# Fitting a minibinder to a DapH/DapD/GlmU-related protein

Our target is a bacterial DapH/DapD/GlmU-related protein, possibly just one domain of it. The site lies toward the N-terminal end of the chain and consists mostly of loops, with a short strand and a little helix.

The target sequence: MFDVSTKLPENDSPVIIESDVWVGCNVTILKGVTIGRGAVVAAGSVVTKSVERYSIVGGVPAKKIKSRFNIDEIRLHEKALFRE

The starting design, a 93-residue minibinder: SNFLEDNAAIYIENPKYYSEILEKIKKIKSPKIRERFLRALNKGLEEGEPPEPYNGINVADADKPELIEFELKDGRVIIFTHKQLLKLLESLQ

Here is the predicted structure of the unmutated complex.
């Protein structure tokens, strides 16, 4: 099994964007940041820290505005996202 | 999975680095890994540009702003700087 993240120095990691992420225009992301599944990044944001799954973040620096879903809504959303 | 899938594509944002990246891929020791990188690189070349929104994301602190996308089809996108990709490829030799 090949995992590209284990081949780079810890302080020089790539940007990772998980599935079902929405990123607005003119967003800047620092290297080493992961944008978690289902997150929304507002346009014009500067993302300096990894973004929690199903969060909405924005600003310079980007900060969590709110969660997209409560726990039950996440379960329903993921059922629809991965059905088959 | 974080692996190169059969349908993965690698997009080289700055085409002047294509020859260097190709040469590093050819030196990968494992034939299986080498072939998967070659297929992914060819697929990215055939497609031309990564899909939105990934074609417009800026990565700060890059020595030169070069974004190389990886693993688009399995729900993950990995954006390397040019230097990061070269270091990865060298580690496979």
């Amino acid at each position: 099994m090949f995992d590209v993240s284990t081949k780079l120095p810890e302080n020089d990691s790539p940007v990772i964007i998980e599935s079902d992420v929405w990123v607005g225009c003119n967003v800047t992301i620092l290297k080493g940041v992961t944008i978690g599944r289902g997150a929304v990044v507002a346009a014009g944001s500067v993302v300096t820290k990894s973004v929690e799954r199903y969060s909405i973040v924005g600003g310079v620096p980007a900060k969590k505005i709110k969660s997209r879903f409560n726990i039950d809504e996440i379960r329903l959303h993921e059922k629809a996202l991965f059905r088959e | 999975s974080n692996f190169l899938e059969d349908n993965a594509a690698i997009y080289i944002e700055n085409p002047k680095y294509y020859s260097e990246i190709l040469e590093k891929i050819k030196k990968i020791k494992s034939p299986k890994i080498r072939e998967r990188f070659l297929r992914a690189l060819n697929k990215g070349l055939e497609e031309g540009e990564p899909p939105e929104p990934y074609n417009g994301i800026n990565v700060a602190d890059a020595d030169k702003p070069e974004l190389i996308e990886f693993e688009l089809k399995d729900g993950r996108v990995i954006i390397f700087t040019h230097k990061q990709l070269l270091k990865l490829l060298e580690s496979l030799q």

Every structure and outcome here is computed, and none is measured. Each candidate makes several changes to the binder and is compared with the baseline, the best design up to that point.

## 1. Does predicted binding survive p.Phe3Tyr, p.Leu4Ile and p.Asn58Arg intact?

Yes, essentially intact, and the baseline stays. In the binder's N-terminal loop, Tyr3 gives up the contact phenylalanine made with target Phe2, while position 4 stays clear of the target. In another loop, Arg58 loses asparagine's packing against target Thr28 but keeps its backbone hydrogen bonds to Val27 and Ile29, which need no particular side chain. Binder Pro53 now meets target Val23.

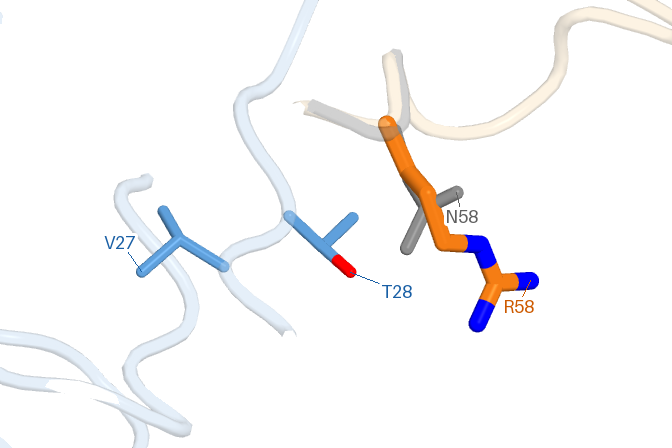
The p.Asn58Arg change beside target Val27 and Thr28, with the old side chain gray, the new one orange and target residues blue. Here and below, any dashes link polar atoms that lie close in one sampled model; some don't hold up in repeat predictions, and the text doesn't count them.

## 2. Are p.Ile57His, p.Phe70Leu, p.Arg76Tyr and p.Ile78Leu predicted to strengthen or weaken binding?

They are predicted to weaken it greatly, leaving no reliable placement on the target. In the baseline, binder Ile57 rests on target Val23 and Ile29, a greasy patch that may suit polar histidine poorly. On the binder's third strand, Arg76 lies against target Glu18, and Ile78 against Pro14 and Ile16. Binder Phe70 has no lasting contact. No single change can be blamed.

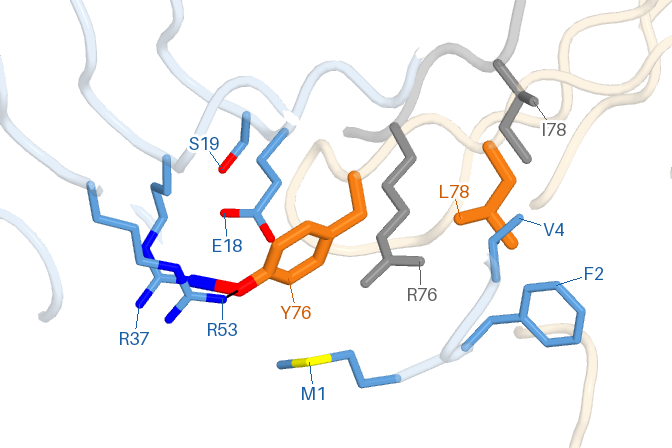
The p.Arg76Tyr and p.Ile78Leu changes, with target residues including Phe2, Val4, Glu18 and Ser19.

## 3. After p.Phe3Tyr, p.Phe37Val and p.Phe70Val, does predicted binding go down?

No, it stays level, and the baseline is unchanged. Binder Phe3 and Phe37, the latter in the second helix, both lean on target Phe2. Their replacements let go of it, with Tyr3 only brushing target Ile16, so this aromatic cluster seems dispensable. New contacts may compensate: binder Asp61 forms a salt bridge with target Lys31, and binder Ile79 meets target Ile17. Position 70 remains outside the interface.

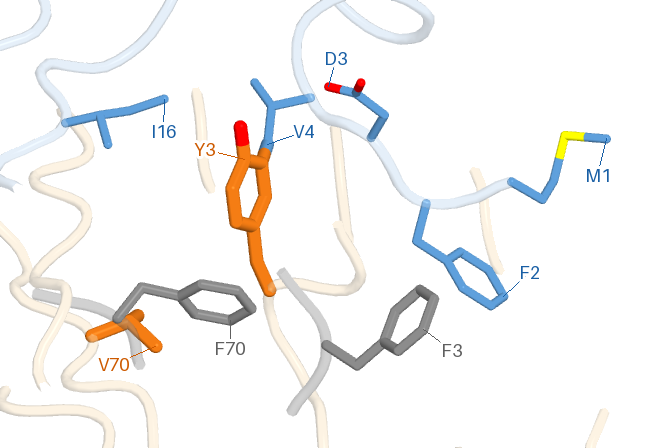
The p.Phe3Tyr and p.Phe70Val changes, with target Met1 through Val4 and Ile16.

## 4. Are p.Arg76His, p.Lys87Glu and p.Leu88Lys neutral for predicted binding?

No, they are detrimental. Binder His76 still lies against target Glu18, but the third helix loses its salt bridge from Lys87 to target Asp12 and its packing from Leu88 to target Lys7. Both helix changes put like charges where those partners were, a plausible cause. A new salt bridge from binder Asp61 to target Lys31 does not make up the difference.

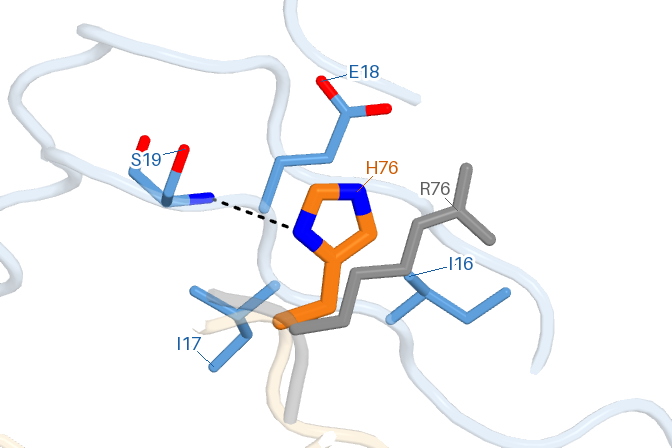
The p.Arg76His change beside target Ile16 through Ser19.

## 5. Does predicted binding survive p.Gln84Met, p.Ser91Gly and p.Leu92Ile intact?

No, it weakens. All three sit in the binder's third helix. Gln84 hydrogen-bonds to target Asp12 and to the backbone of Asp12 and Ser13. Methionine packs in the same area but lacks the amide, which may explain the decline. Binder Gly91 loses a faint contact with target Lys7 and could loosen the helix, while Ile92 still reaches target Phe2.

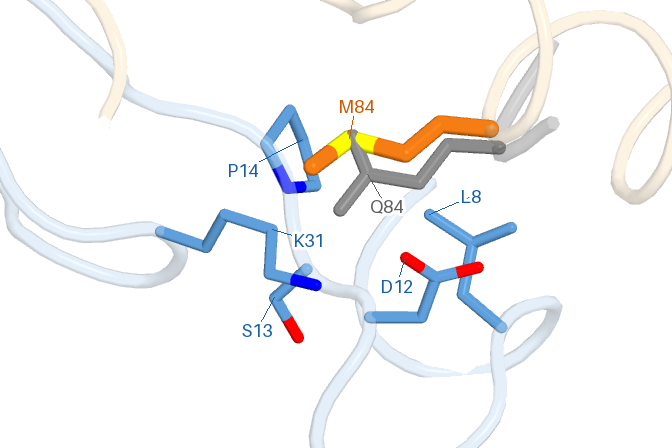
The p.Gln84Met change among target Leu8, Asp12, Ser13, Pro14 and Lys31.

## 6. Are p.Phe3Tyr, p.Gly56Thr and p.Asn58Arg predicted to strengthen or weaken binding?

They are predicted to strengthen it, and all three enter the baseline. Where glycine made no lasting contact, binder Thr56 skims the target loop from Gly24 to Val27. Binder Arg58 keeps its backbone bonds but leaves target Thr28, Tyr3 trades target Phe2 for a graze of Asp3, and Pro53 meets target Val23. Candidate 1 shares the changes at 3 and 58, which points toward threonine, although it also carries p.Leu4Ile.

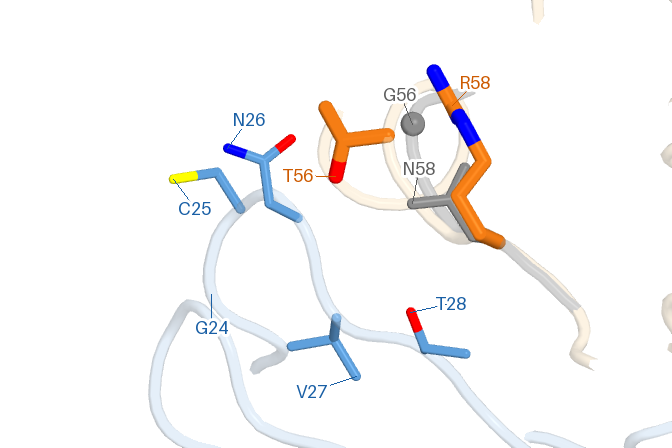
The p.Asn58Arg and p.Gly56Thr changes beside target Gly24 through Thr28.

## 7. After p.Leu4Ile, p.Lys32Val and p.Pro53Gln, does predicted binding go down?

No, it goes up, and this becomes the baseline. Binder loop residue 53 exchanges proline's packing on target Val23 for a hydrogen bond to the backbone of target Val21. Glutamine can donate such a bond and proline cannot, so this is a plausible source of the gain. Binder positions 4 and 32 stay off the target, though they could act indirectly.

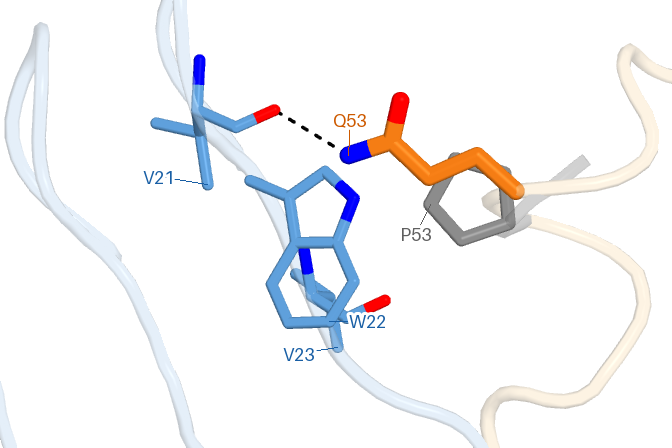
The p.Pro53Gln change beside target Val21, Trp22 and Val23.

## 8. Are p.Tyr54Phe, p.Gly75Ser and p.Ile78Tyr neutral for predicted binding?

No, they are highly detrimental, and the modelled complex becomes uncertain. In the baseline, binder Tyr54 rests on target Ile17, Gly75 passes close to target Ile17 through Ser19, and Ile78 sits on target Pro14 and Ile16. Phenylalanine removes only a hydroxyl, whereas the other changes add bulk along the binder's third strand and may crowd it.

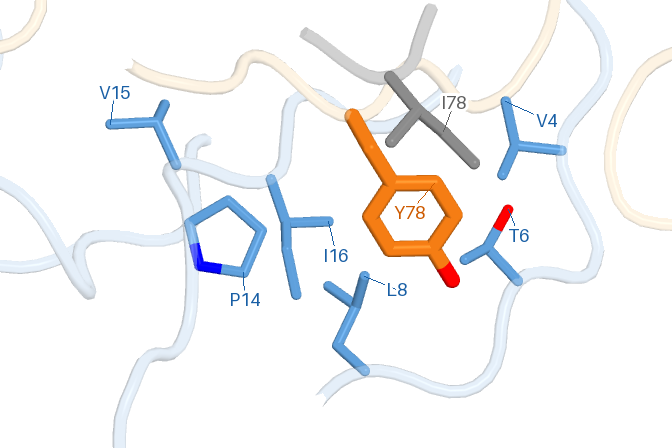
The p.Ile78Tyr change, with target residues including Pro14, Val15 and Ile16.

## 9. Does predicted binding survive p.Asn2Met, p.Tyr3Trp, p.Asp61Glu and p.Arg76Gln intact?

No, it weakens sharply, and no trustworthy arrangement emerges. The baseline's Asn2 and Tyr3 lie by target Met1 and Phe2, its Asp61 grazes target Lys31, and its Arg76 meets target Glu18. Glutamine removes a positive charge beside that acid, and the other replacements are larger, but these peripheral contacts do not readily explain so large a loss.

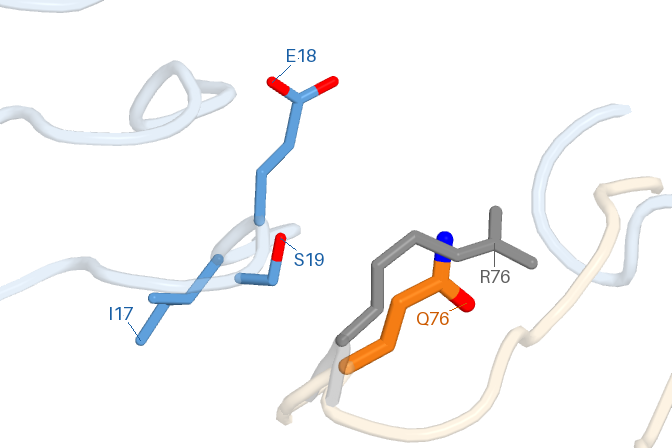
The p.Arg76Gln change, laid onto the earlier design's pose, beside target Ile17, Glu18 and Ser19.

## 10. Are p.Asp61Pro, p.Ile79Pro and p.Gln84Arg predicted to strengthen or weaken binding?

They are predicted to weaken it severely, with no dependable docking. Binder Ile79 pairs backbone to backbone with target Val15, and proline, lacking an amide hydrogen, probably disrupts that strand. The other proline constrains the binder loop near target Lys31. Arginine at 84 may be too long to reproduce glutamine's bonds to the backbone of target Asp12 and Ser13.

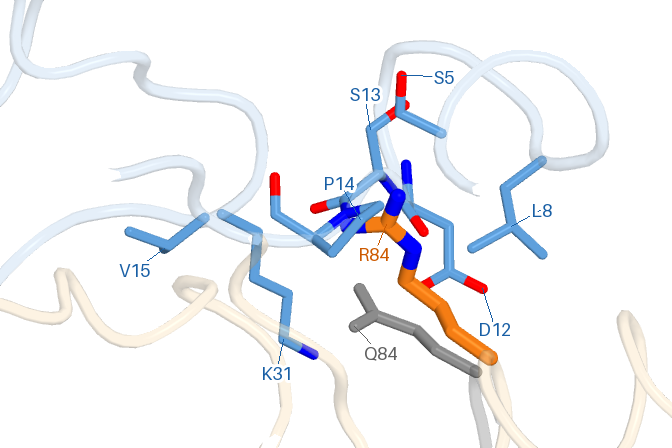
The p.Gln84Arg change, laid onto the earlier design's pose, with target residues including Asp12, Ser13 and Lys31.

## 11. After p.Tyr3Phe, p.Glu5Phe and p.Arg58Phe, does predicted binding go down?

Yes, a long way. Binder Phe3 shifts from target Met1 and Phe2 to Asp3 and Val4, while Phe5 settles on target Phe2. Binder Phe58 keeps its backbone bonds and packs on target Asn26 instead of Thr28, and Thr56 draws closer to target Cys25 and Asn26. These contacts do not explain the drop, though the extra aromatic surface clearly brings no overall predicted benefit.

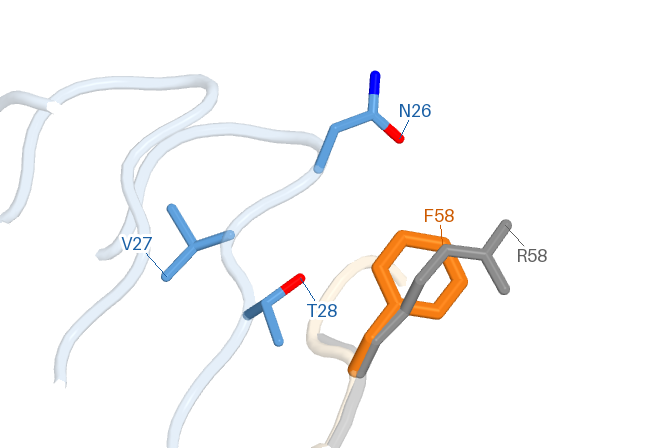
The p.Arg58Phe change beside target Asn26, Val27 and Thr28.

## 12. Are p.Ala60Ser, p.Ile78Met and p.Phe80Glu neutral for predicted binding?

No, they are very damaging, and the binder's position is unresolved. Baseline Ala60 bonds to the backbone of target Ile29 and touches Leu30. On the binder's third strand, Ile78 and Phe80 cover target Pro14, Ile16 and Val4. Charged glutamate seems especially ill suited to that nonpolar surface, though polar serine and flexible methionine may contribute.

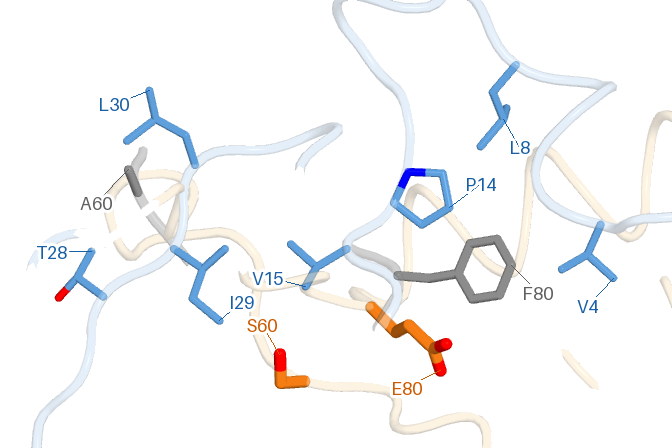
The p.Ala60Ser and p.Phe80Glu changes, laid onto the earlier design's pose, with target residues including Val4, Pro14, Ile29 and Leu30.

## 13. Does predicted binding survive p.Ile57Thr, p.Ala60Leu and p.Phe80Ile intact?

No, it falls steeply, again without a credible complex. Threonine shrinks and polarizes the binder side chain that covers target Val23 and Ile29. Leucine adds bulk where alanine fits against target Leu30, and isoleucine removes the ring lying on target Val4 and Pro14. Any of these might spoil the fit.

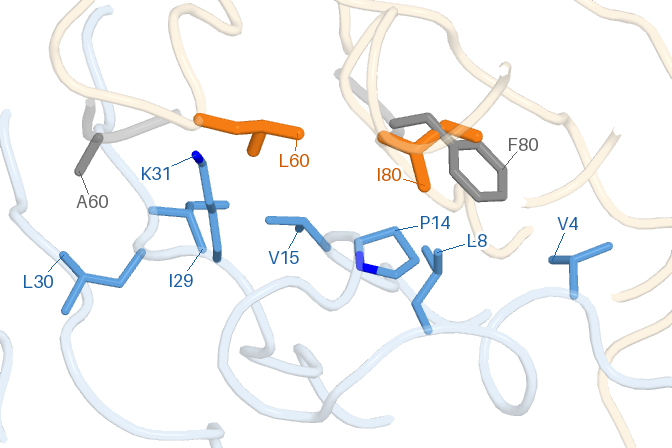
The p.Ala60Leu and p.Phe80Ile changes, laid onto the earlier design's pose, with target residues including Val4, Pro14, Ile29 and Leu30.

## 14. Are p.Glu5Asp, p.Asn7Asp, p.Lys43Arg and p.Glu69Phe predicted to strengthen or weaken binding?

They are predicted to strengthen it, and all four join the baseline. None of the new residues holds a lasting target contact, and position 5 loses its slight touch on target Met1. The effect is presumably indirect. Binder Tyr3 now packs on target Pro14, and Thr56 on target Cys25 and Asn26, while binder Ile57 leaves target Ile29 and Val59 eases off target Val15.

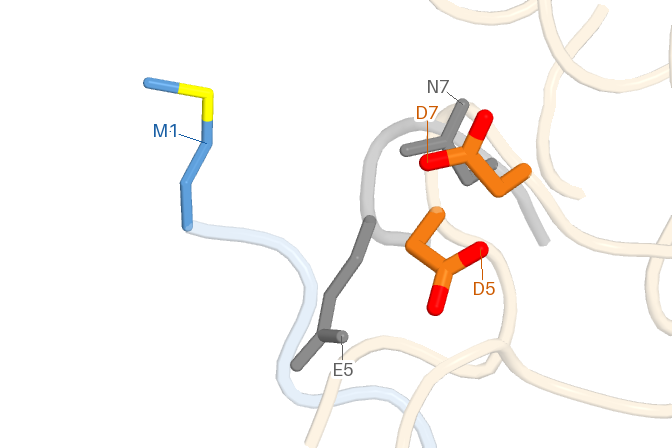
The p.Glu5Asp and p.Asn7Asp changes, with target Met1.

## 15. After p.Thr56Gly, p.Val59Ile, p.Arg76Lys and p.Ile78Val, does predicted binding go down?

No, it holds about level, so the baseline stands. Binder Gly56 loses threonine's packing on target Cys25 and Asn26 and its bond to the Asn26 backbone. Possibly offsetting this, the larger Ile59 reaches target Val15 and Lys31, and Lys76 settles on target Ile16. Binder Val78, branched and nonpolar like isoleucine, still covers target Pro14 and Ile16.

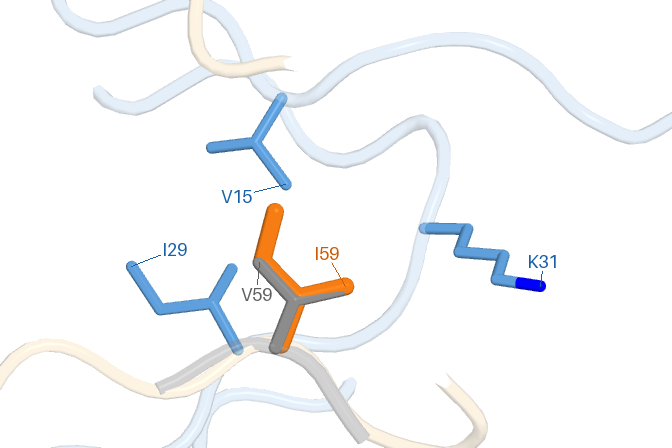
The p.Val59Ile change among target Val15, Ile29 and Lys31.

## 16. Are p.Arg58Tyr, p.Val77Tyr and p.Gln84Asn neutral for predicted binding?

No, they are strongly detrimental. Binder Tyr58 and Tyr77 keep their backbone bonds, to target Val27 and Ile29 and to target Ile17 respectively. Tyr58 also spreads onto target Asn26, which binder Thr56 no longer packs against. The shorter Asn84 bonds to the backbone of target Asp12 but misses Ser13. Reduced reach and awkward rings are both possible causes.

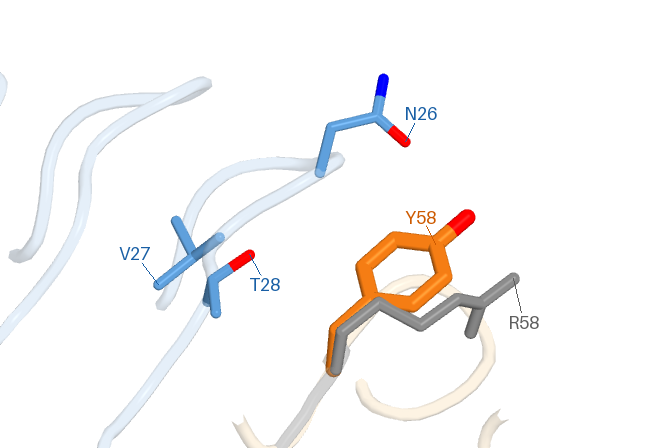
The p.Arg58Tyr change beside target Asn26, Val27 and Thr28.

## 17. Does predicted binding survive p.Ser1Ile, p.Ala60Asn, p.Phe80Ile and p.Gln84Lys intact?

No, it weakens greatly. Binder Ile1 stays off the target, Asn60 retains alanine's contacts with target Ile29 and Leu30, and Ile80 still touches target Pro14. However, Lys84 loses glutamine's bonds to the backbone of target Asp12 and Ser13. Binder Thr56 and Arg58 also shed their packing on target Cys25, Asn26 and Thr28, so the trouble may be spread across the interface.

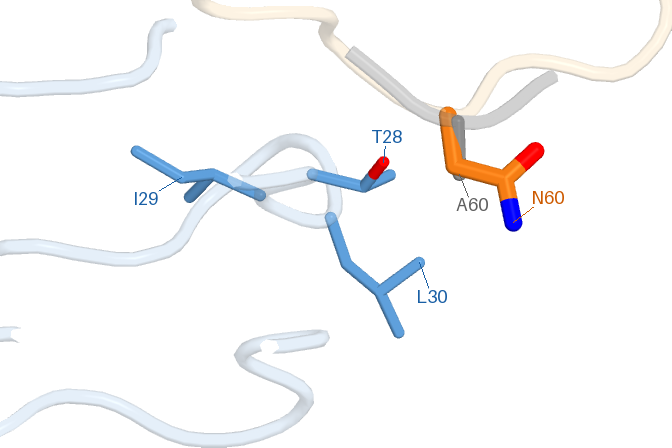
The p.Ala60Asn change beside target Thr28, Ile29 and Leu30.

## 18. Are p.Ser1Met, p.Gly75Gln and p.Arg76His predicted to strengthen or weaken binding?

They are predicted to weaken it. Binder Met1 makes no lasting contact, Gln75 skims target Ile17 through Ser19 as glycine does, and His76 packs more closely than arginine on target Ile16 and Glu18. Elsewhere, binder Tyr3 slips off target Pro14, and Thr56 off target Asn26. Histidine's weaker charge beside the acid might matter, as in candidate 4, but neither candidate isolates it.

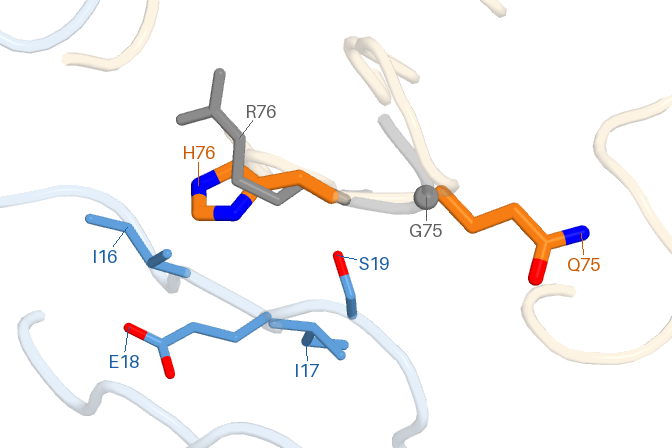
The p.Arg76His and p.Gly75Gln changes beside target Ile16 through Ser19.

## 19. After p.Thr56Gly, p.Arg58Val, p.Arg76Lys and p.Ile78Ser, does predicted binding go down?

Yes, it goes down. Binder Gly56 trades threonine's packing for a backbone bond to target Asn26, Val58 preserves arginine's contacts, and Lys76 meets target Ile16 and Glu18. Small, polar Ser78 loses target Pro14 and only grazes Val15 and Ile16, while binder Ile79 leaves target Ile17. Candidate 15 tolerates the same changes at 56 and 76, making serine a likely suspect, although positions 58 and 59 also differ.

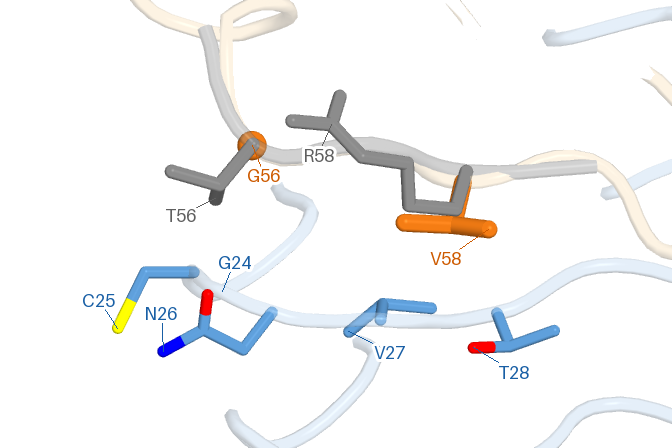
The p.Arg58Val and p.Thr56Gly changes beside target Gly24 through Thr28.

## What this target wants

The best design is candidate 14, which also carries the changes from candidates 6 and 7. Its modelled interface is confident, and its predicted binding is far better than the starting design's.

Its sequence: SNYIDDDAAIYIENPKYYSEILEKIKKIKSPVIRERFLRALNRGLEEGEPPEQYNTIRVADADKPELIFFELKDGRVIIFTHKQLLKLLESLQ

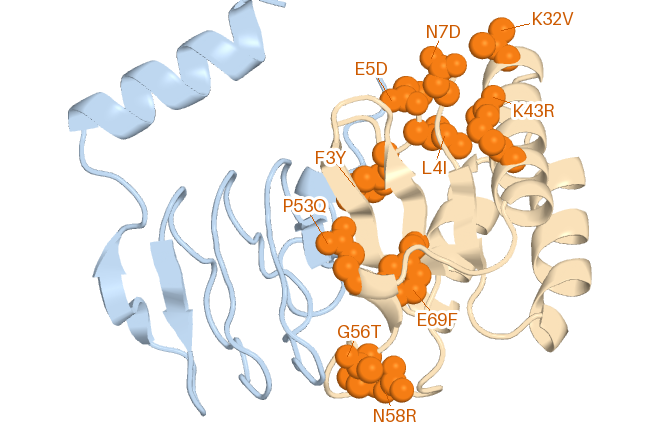
The final complex, with the target pale blue, the binder pale orange and side chains that differ from the start shown as orange spheres.

The predictions favor a binder that pairs backbone to backbone with the target. Binder Val77 and Ile79 bond to target Ile17 and Val15, while binder Arg58 and Ala60 bond to target Val27 and Ile29. Around these, they favor fitted nonpolar side chains: Ile57 on target Val23, little Ala60 on target Leu30, isoleucine or valine at 78 on target Pro14 and Ile16, and Phe80 and Tyr3 on target Pro14.

At the polar edges, the predictions favor binder Gln84 bonding to the backbone of target Asp12 and Ser13, with Lys87 forming a salt bridge to Asp12. Every candidate that replaces either residue fares worse. Binder Thr56 fits target Cys25 and Asn26, though it appears replaceable, and position 76 does best with arginine or lysine.

They argue against proline in the pairing strand, aromatic rings at 58, 77 or 78, larger residues at 60, polar residues at 57, 78 or 80, and an acid at 87. Because the changes always come in groups, these preferences remain inferences from the computed outcomes.